Fitting an antibody to the surface of a Croceicoccus cupin

How does an antibody grip a surface where acidic side chains lie among nonpolar ones and stretches of exposed backbone? Covering a nonpolar patch can pay off, but covering a charge or a backbone amide is costly unless something replaces the water it loses. This site, formed by the strands and loops of a cupin from Croceicoccus, poses both problems at once.

The target sequence is: MVVVSESDVMVREPPPHGAIGMSTAYRISDAAPQPRTMEFRRRVLDVGAAIGEHPISHDEVYYVTAGEGVVISDGVEAALKPGMAAYLYEGAVVGMRQTGDAPLSIIIAYPVAAK

The starting antibody Fv is: VH: QVHLVQSGAEVKKPGASVKVSCKASGYTSTDITMHWVRQAPGQRLEWMGWIYPEYGVTRYSQKFQDRVTITRDTSASTAYMELSSLRSEDTAVYYCALRLSGFFSPKSIIWGQGTMVTVSS VL: DIVMTQSPDSLAVSLGERATINCKSSQNLLTSFYGNNYLAWYQQKPGQPPKLLFYWASTRASGVPDRFSGSGSGTDFTLTISSLQAEDVAVYYCHQYKGRRWTFGGGTKVEIK

Predicted starting complex, target first:
Amino acid sequence: MVVVSESDVMVREPPPHGAIGMSTAYRISDAAPQPRTMEFRRRVLDVGAAIGEHPISHDEVYYVTAGEGVVISDGVEAALKPGMAAYLYEGAVVGMRQTGDAPLSIIIAYPVAAK
Amino acid sequence: QVHLVQSGAEVKKPGASVKVSCKASGYTSTDITMHWVRQAPGQRLEWMGWIYPEYGVTRYSQKFQDRVTITRDTSASTAYMELSSLRSEDTAVYYCALRLSGFFSPKSIIWGQGTMVTVSS
Amino acid sequence: DIVMTQSPDSLAVSLGERATINCKSSQNLLTSFYGNNYLAWYQQKPGQPPKLLFYWASTRASGVPDRFSGSGSGTDFTLTISSLQAEDVAVYYCHQYKGRRWTFGGGTKVEIK
Repeated sequence: MVVVSESDVMVREPPPHGAIGMSTAYRISDAAPQPRTMEFRRRVLDVGAAIGEHPISHDEVYYVTAGEGVVISDGVEAALKPGMAAYLYEGAVVGMRQTGDAPLSIIIAYPVAAK
Repeated sequence: QVHLVQSGAEVKKPGASVKVSCKASGYTSTDITMHWVRQAPGQRLEWMGWIYPEYGVTRYSQKFQDRVTITRDTSASTAYMELSSLRSEDTAVYYCALRLSGFFSPKSIIWGQGTMVTVSS
Repeated sequence: DIVMTQSPDSLAVSLGERATINCKSSQNLLTSFYGNNYLAWYQQKPGQPPKLLFYWASTRASGVPDRFSGSGSGTDFTLTISSLQAEDVAVYYCHQYKGRRWTFGGGTKVEIK
């Protein structure tokens, strides 16, 4: 069992995938030793920030814990608010944009091959 | 400057295969998508598929799905398009095109010079 | 797939006159994600690759002369050449890049009248 405080894995960085603005990443599952079969992260997008569109190589979940945003998958958009999640399918072209007047906090979870 | 260089012209017989290469240079991001598009003489541009080179994820046009394979060599910054079971109607110029990610990119799509493939008996 | 329909198929315009090319998509190309449209315009001359004129429907690519303009939103888009020059003789294509698959319009051949 590995117990992680997200404050120990905090990184200030731009959102991934040719993105806009800045974010705070909490790469929680990085504390778990290899091999592991899933990733679990939290990311806070600043006001006006976005994760750029990219294809995903696995199914992926974005779960909103605070703030509001728009997820895009293969050109289809959906608004997300706290308590909502998007289940995203392998091979989709996906992105996530912060909306509203507060930062967007999302939990990101996806499977990986054990290495 | 981002730049795409394709392999040279090819002449093939019906039933053969062709593999066209596209080498990318002048960018620092791996977050790109490489597309393949063809144009037969006097015809419209026709999308064949794309690859996301970082992960090797591909998508193909339904028309070409059974005959096209798009691959990459990340160490050489090169993508490949292979078209099998060639017919005379596959005579066309084949282009690679690179899509750059991001909201503020001044160039979102960059094209290679094209590769003429001629299929004749 | 999203169908892109261009009109007219060919257009003859006198030097210095306005040329107008229309493009219609079978689906809405506007996204609130970017606040813009998944539409590009290209110029293609014989023996050359397509040259990007506009992306996001109306954002000018580098080196594109001011006489060109892109407009429209949603499903209806327009490329305008305000004063046709000899070097503007080409085939023009619209292109949607929404989702996983690209599609192109049939092209509009612009000629000097």

HC and LC denote the heavy and light chains, each numbered sequentially rather than by an antibody convention. Every structure and outcome here comes from computation, and no affinity has been measured. Each round makes one or more swaps in the template, meaning the best design so far, and is judged against it.

1. What does LC T31E do to a CDR-L1 position whose threonine hydrogen-bonds to target E77? Predicted binding is much weaker, and the starting design remains the template. The variant cannot be placed on the target with confidence, so its contacts are unknown. A likely cause is that a hydroxyl able to donate a hydrogen bond to a carboxylate gives way to another carboxylate, which would repel it.

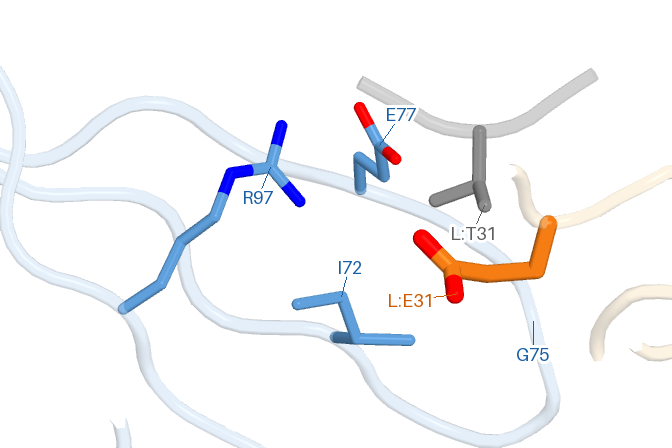
LC T31E is shown near target I72, G75, E77 and R97, with the old side chain in gray, the new one in orange and target residues in blue. Here and below, any dashes link polar atoms that lie close in one sampled model; the text follows the consensus of the predictions, so the two can differ.

2. How do HC V57K and LC F33I fare together? HC V57, in CDR-H2, rests against target S57. LC F33, in CDR-L1, lies against target I72, G95, M96 and R97, while its backbone hydrogen-bonds to E77 and R97. The modelled interface deteriorates, and neither swap is kept. No reliable binding arrangement emerges. Isoleucine may be unable to cover the surface spanned by a flat aromatic ring, but the new lysine could also be responsible.

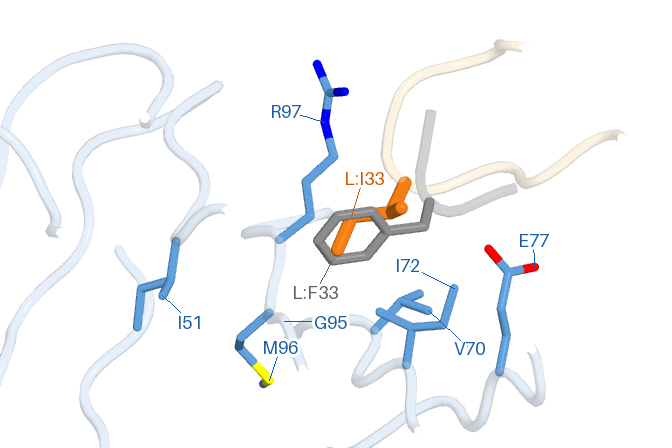
LC F33I is shown with target V70, I72, E77, G95, M96 and R97.

3. What follows from HC S101L, in CDR-H3, where serine only grazes target H17 and E53? The modelled interface improves greatly, and this design becomes the template. Leucine settles against target E53, H54, P55 and V93. Elsewhere, HC D31 gains contact with target H54, and HC F103 with target A19 and G52. The leucine probably fills a space that serine leaves open, burying nonpolar surface at the proline and valine and helping to seat the rest of the loop.

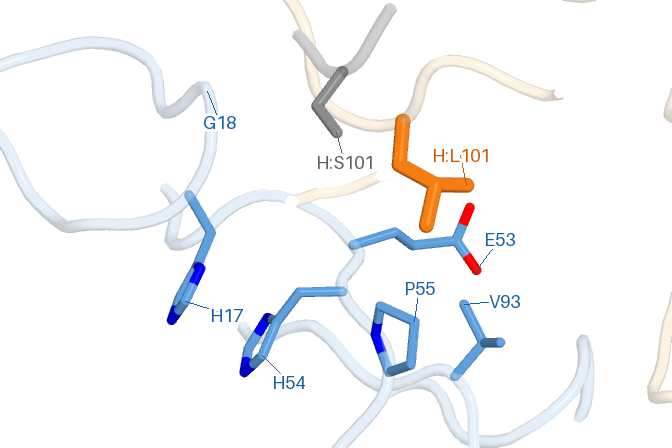
HC S101L is shown with target H17, E53, H54, P55 and V93.

4. What about HC Y55F with HC G102D? The CDR-H2 tyrosine leans on target S57, and the CDR-H3 glycine brushes target H17, G18, G52 and E53. The pair is predicted to be very harmful and is dropped. The resulting complex is too uncertain to yield contacts. Aspartate would add bulk and negative charge close to target E53, which makes it a plausible culprit, although the loss of the tyrosine hydroxyl is not tested separately.

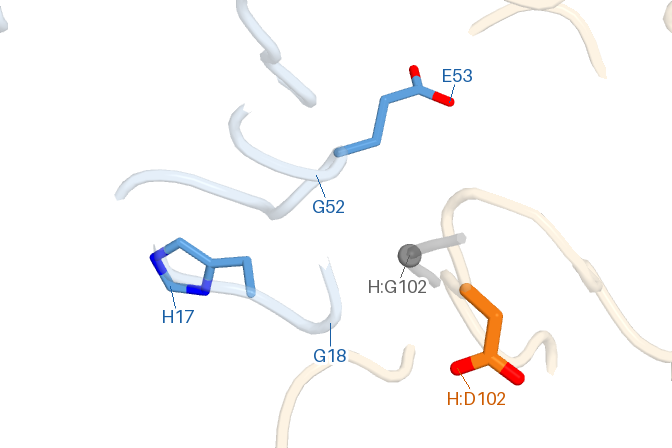
HC G102D is shown with target H17, G18, G52 and E53.

5. What comes of pairing HC Y52M with HC L101V? The tyrosine, in CDR-H2, contacts target P55, and the leucine contacts target E53, H54, P55 and V93. Predicted binding is weaker, so the template stands. Methionine reaches target P55, I56 and S57, while HC T33 and V57 pick up target P55 and E90, respectively. Valine, however, retains only target E53 and P55. The salt bridge from HC R99 to target E53 also disappears, as does the contact of HC F103 with target A19. A less well seated CDR-H3 may outweigh the gains, though this round cannot separate the swaps.

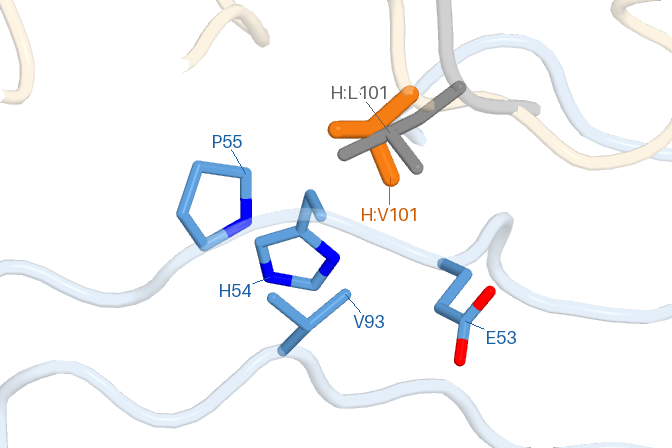
HC L101V is shown with target E53, H54, P55 and V93.

6. How does the design respond to HC Y55K and HC V57I, at CDR-H2 positions that both touch target S57? The combination is predicted to be helpful, and both swaps enter the template. Lysine keeps the contact with target S57, and isoleucine extends to target P55 as well. HC W50 gains target V93, while HC D31 and L101 lose target H54. The extra carbon of isoleucine may tighten the fit around the proline, and a positive charge may suit this acidic site, but neither swap can claim the credit alone.

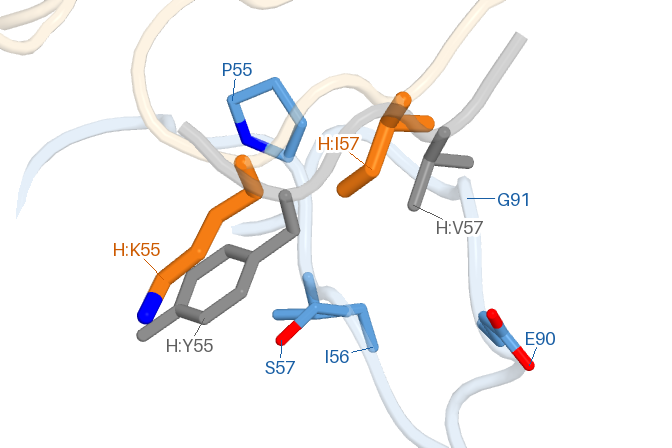
HC V57I and HC Y55K are shown with target P55, I56, S57, E90 and G91.

7. What happens with HC Y52D and HC F104S, which replace aromatic rings lying against target P55 and G18, respectively? Predicted binding is stronger, and both are carried forward. Aspartate still contacts target P55, whereas serine only skims G18. HC K55 trades its contact with target S57 for a hydrogen bond to the backbone of target P55, and HC I57 adds target I56. Removing the tyrosine's bulk may let CDR-H2 settle more closely, although the change in CDR-H3 could contribute too.

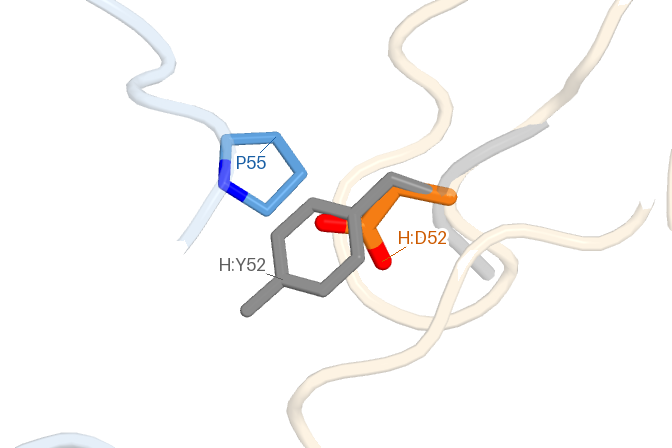
HC Y52D is shown beside target P55.

8. What is the effect of HC W50N together with LC G99N? The CDR-H2 tryptophan covers target P55 and V93, and the CDR-L3 glycine makes a backbone-to-backbone hydrogen bond with target D74. The modelled interface deteriorates sharply, and the template is unchanged. HC N50 has no lasting contact, and LC N99 is only marginally in touch with target D74. HC D31 loses packing against target H17, and HC D52 and K55 lose their links to target P55. New contacts from HC P53 to target P55 and from HC E54 to target S57 do not compensate. Uncovering the nonpolar patch is probably costly, and asparagine may also disturb a backbone shape that glycine allows.

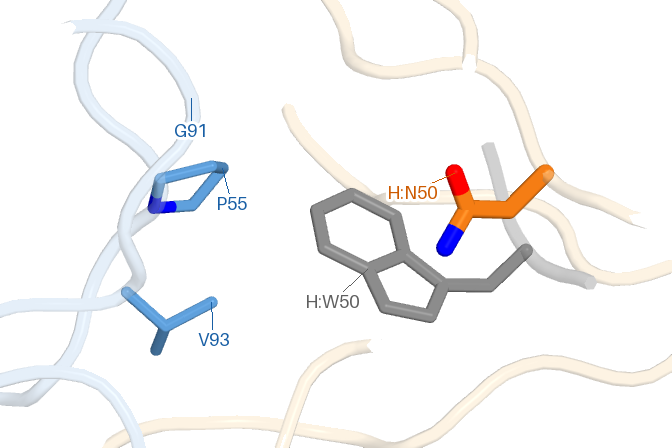
HC W50N is shown with target P55, G91 and V93.

9. Where do HC R59M and LC Y38N lead? The CDR-H2 arginine hydrogen-bonds to the backbone of target E90 and G91 and rests on G91, while the CDR-L1 tyrosine has only slight contact with target E53 and I72 in this template. The pair is predicted to be harmless but offers no clear gain, and it is not adopted. Neither new residue holds a steady contact. LC T31 exchanges its hydrogen bond to target E77 for packing against I72 and E77, and LC F33 gains target E53. These adjustments may offset the losses, or the arginine's hydrogen bonds may be worth little in competition with water.

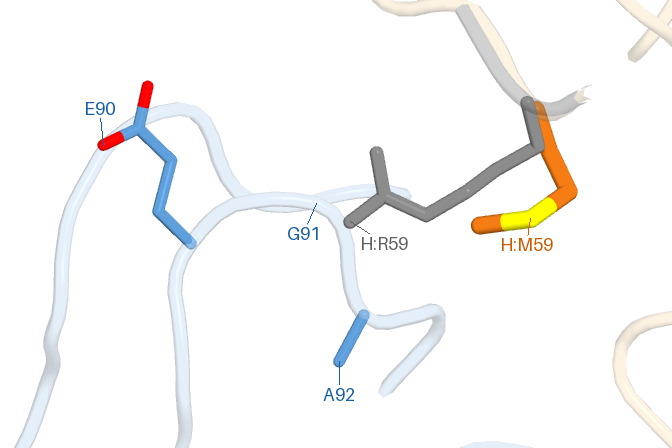
HC R59M is shown with target E90, G91 and A92.

10. What does HC L101V do on its own, now that the leucine sits against target E53, P55 and V93? Predicted binding is far weaker, so leucine stays. Valine makes only faint contact with target E53 and H54. Both side chains are nonpolar, but valine is shorter and branches closer to the backbone, so it probably cannot reach across to the proline and valine of the target. This isolated result suggests that the same swap contributes to the decline in round 5.

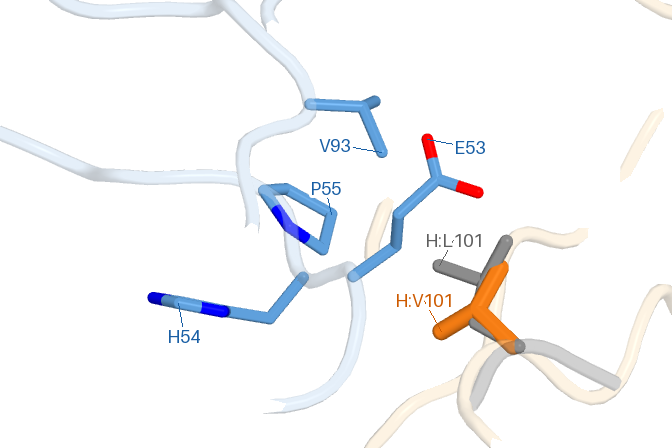
HC L101V, made alone, is shown with target E53, H54, P55 and V93.

11. And if HC L101V is joined by HC G102P and LC Y34F? The leucine contacts target E53, P55 and V93, the glycine lies lightly along target H17, G18, G52 and E53, and the CDR-L1 tyrosine both touches and hydrogen-bonds to target E53. The set is predicted to be severely harmful and is discarded. There is no trustworthy model of how it sits. Valine alone could account for a large drop, so little can be concluded about stiffening CDR-H3 with proline or removing the tyrosine hydroxyl.

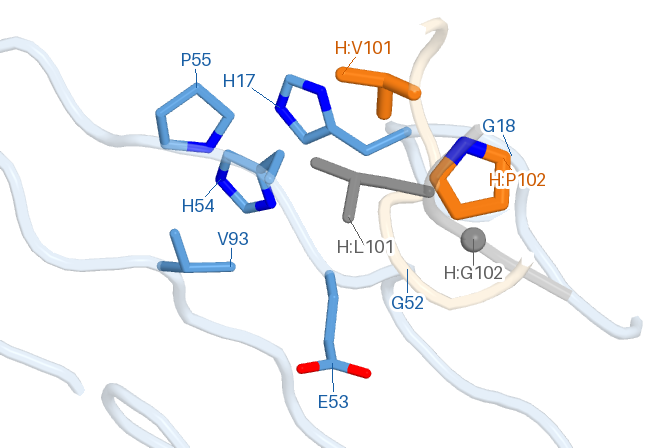
HC L101V and HC G102P are shown with target H17, G18, E53, P55 and V93.

12. What changes with LC G35Q, at a CDR-L1 glycine that has no regular contact with the target? Predicted binding is essentially unchanged, and the template keeps its glycine. Glutamine just brushes target R97. The position seems to lie at the rim, where a flexible polar side chain can stay in water at little cost or benefit.

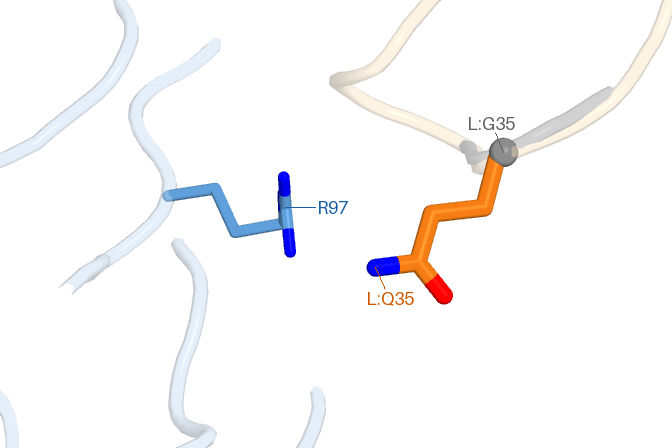
LC G35Q is shown near target R97.

13. How do HC K107G, LC S32L and LC Y34A work out? The CDR-H3 lysine has no steady target contact. In CDR-L1, the serine hydrogen-bonds to target E77 and, through its backbone, to E77 and R97, while the tyrosine touches and hydrogen-bonds to target E53. The modelled interface improves, and all three swaps join the template. Leucine meets target V70 and keeps the backbone bond to E77. Alanine only grazes target R97, and the glycine stays out of contact. LC F33 gains target G52, and LC T31 packs against target I72 and E77 in place of its hydrogen bond. Better nonpolar coverage may repay the lost polar bonds, but the individual contributions are unresolved.

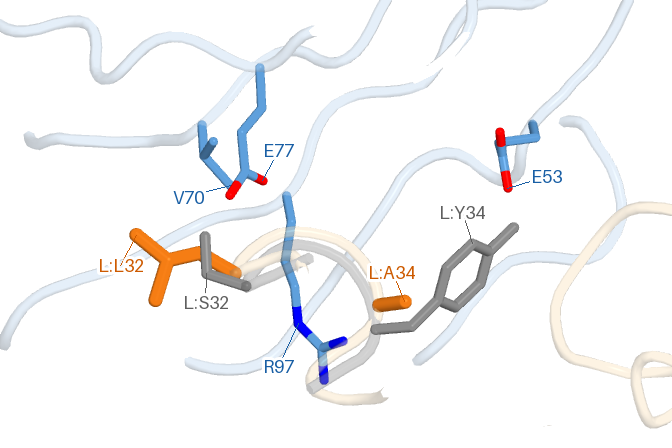
LC S32L and LC Y34A are shown with target E53, V70, E77 and R97.

14. What results from HC I57S, LC T31N and LC Y38D? The isoleucine spans target P55, I56 and S57, and the threonine contacts target I72 and E77. In this template the tyrosine lies against target E53 and I72 and hydrogen-bonds to E53. Predicted binding is much weaker, and none of the swaps is retained. Serine and asparagine make only glancing contacts, and aspartate makes none that persist. HC R99 loses its salt bridge to target E53, HC K55 its bond to the target P55 backbone, and HC R59 its packing with target G91. Gains elsewhere, including a salt bridge from LC K98 to target E77, fall short. Lost packing and an added negative charge near target E53 are both plausible causes.

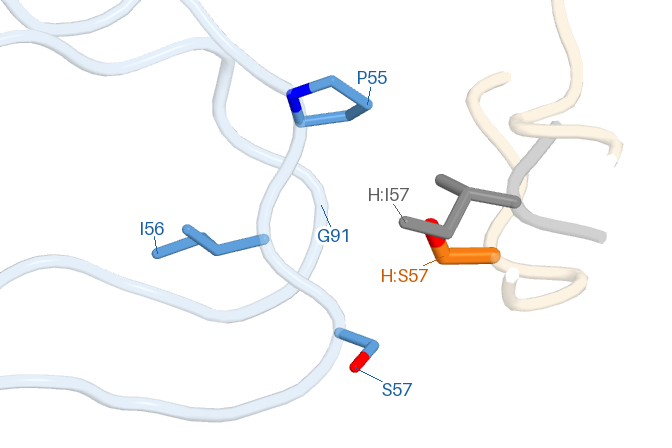
HC I57S is shown with target P55, I56, S57 and G91.

15. What about HC S104G, where the CDR-H3 serine only skims target G18? The swap is predicted to be harmless, with no real advantage, so the template keeps serine. Glycine makes the same slight contact, suggesting that the serine side chain does little at this edge of the interface.

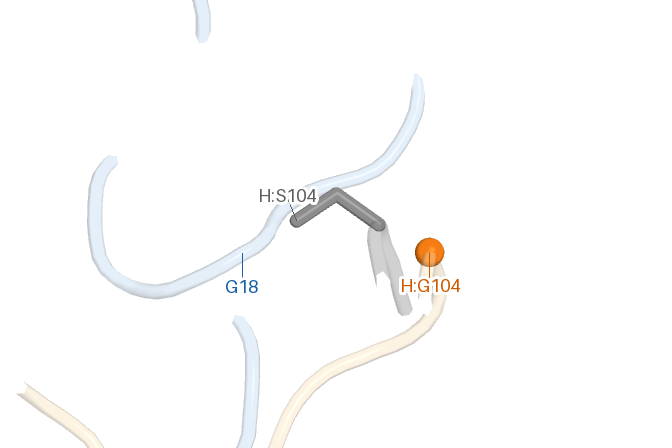
HC S104G is shown beside target G18.

Which design comes out best? It is the one from round 13, carrying HC Y52D, Y55K, V57I, S101L, F104S and K107G, with LC S32L and Y34A. Its interface is modelled with confidence, and its predicted binding is much stronger than that of the starting design.

Its sequence is: VH: QVHLVQSGAEVKKPGASVKVSCKASGYTSTDITMHWVRQAPGQRLEWMGWIDPEKGITRYSQKFQDRVTITRDTSASTAYMELSSLRSEDTAVYYCALRLLGFSSPGSIIWGQGTMVTVSS VL: DIVMTQSPDSLAVSLGERATINCKSSQNLLTLFAGNNYLAWYQQKPGQPPKLLFYWASTRASGVPDRFSGSGSGTDFTLTISSLQAEDVAVYYCHQYKGRRWTFGGGTKVEIK

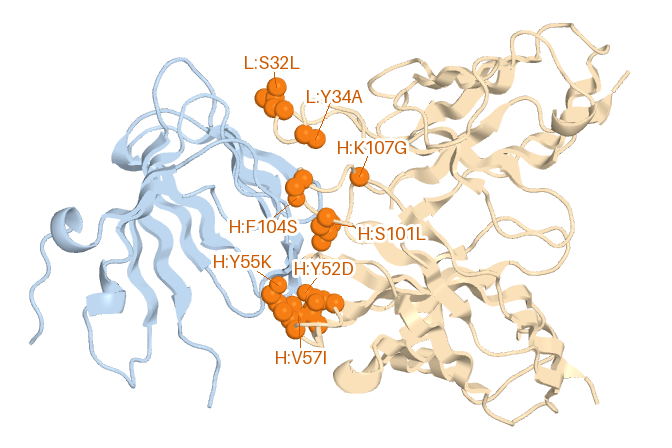
The whole final complex is shown with the target in pale blue, the binder in pale orange and the side chains that differ from the start as orange spheres.

What, then, does this target want from a binder? Above all, the predictions favor nonpolar side chains with enough reach to cover target P55 and V93. Leucine at HC 101 has the clearest support, outperforming both serine and valine. HC W50 and I57 cover the same region, though their evidence comes from combined swaps. The best model also places the ring of LC F33 across target I72 and G95 to R97, LC L32 against target V70, and HC F103 against target A19, I20, A50 and G52.

Around this packing, the favored design meets the target's acids with positive charges or hydrogen-bond donors: HC R99 and LC Y38 at target E53, LC R100 at target D74, and the CDR-L1 backbone at target E77. HC D31 hydrogen-bonds to target H17, and HC K55 to the target P55 backbone. Some polar contacts appear expendable, since HC R59 and LC Y38 can be replaced together in one template and LC Y34 is lost in an improved design. LC 35 and HC 104 tolerate the modest changes tried. The predictions argue against shortening HC 101 and against glutamate at LC 31, beside target E77. Less directly, they warn against putting acids near target E53 or trading the side chains that cover target P55 at HC 50 and 57 for small polar ones.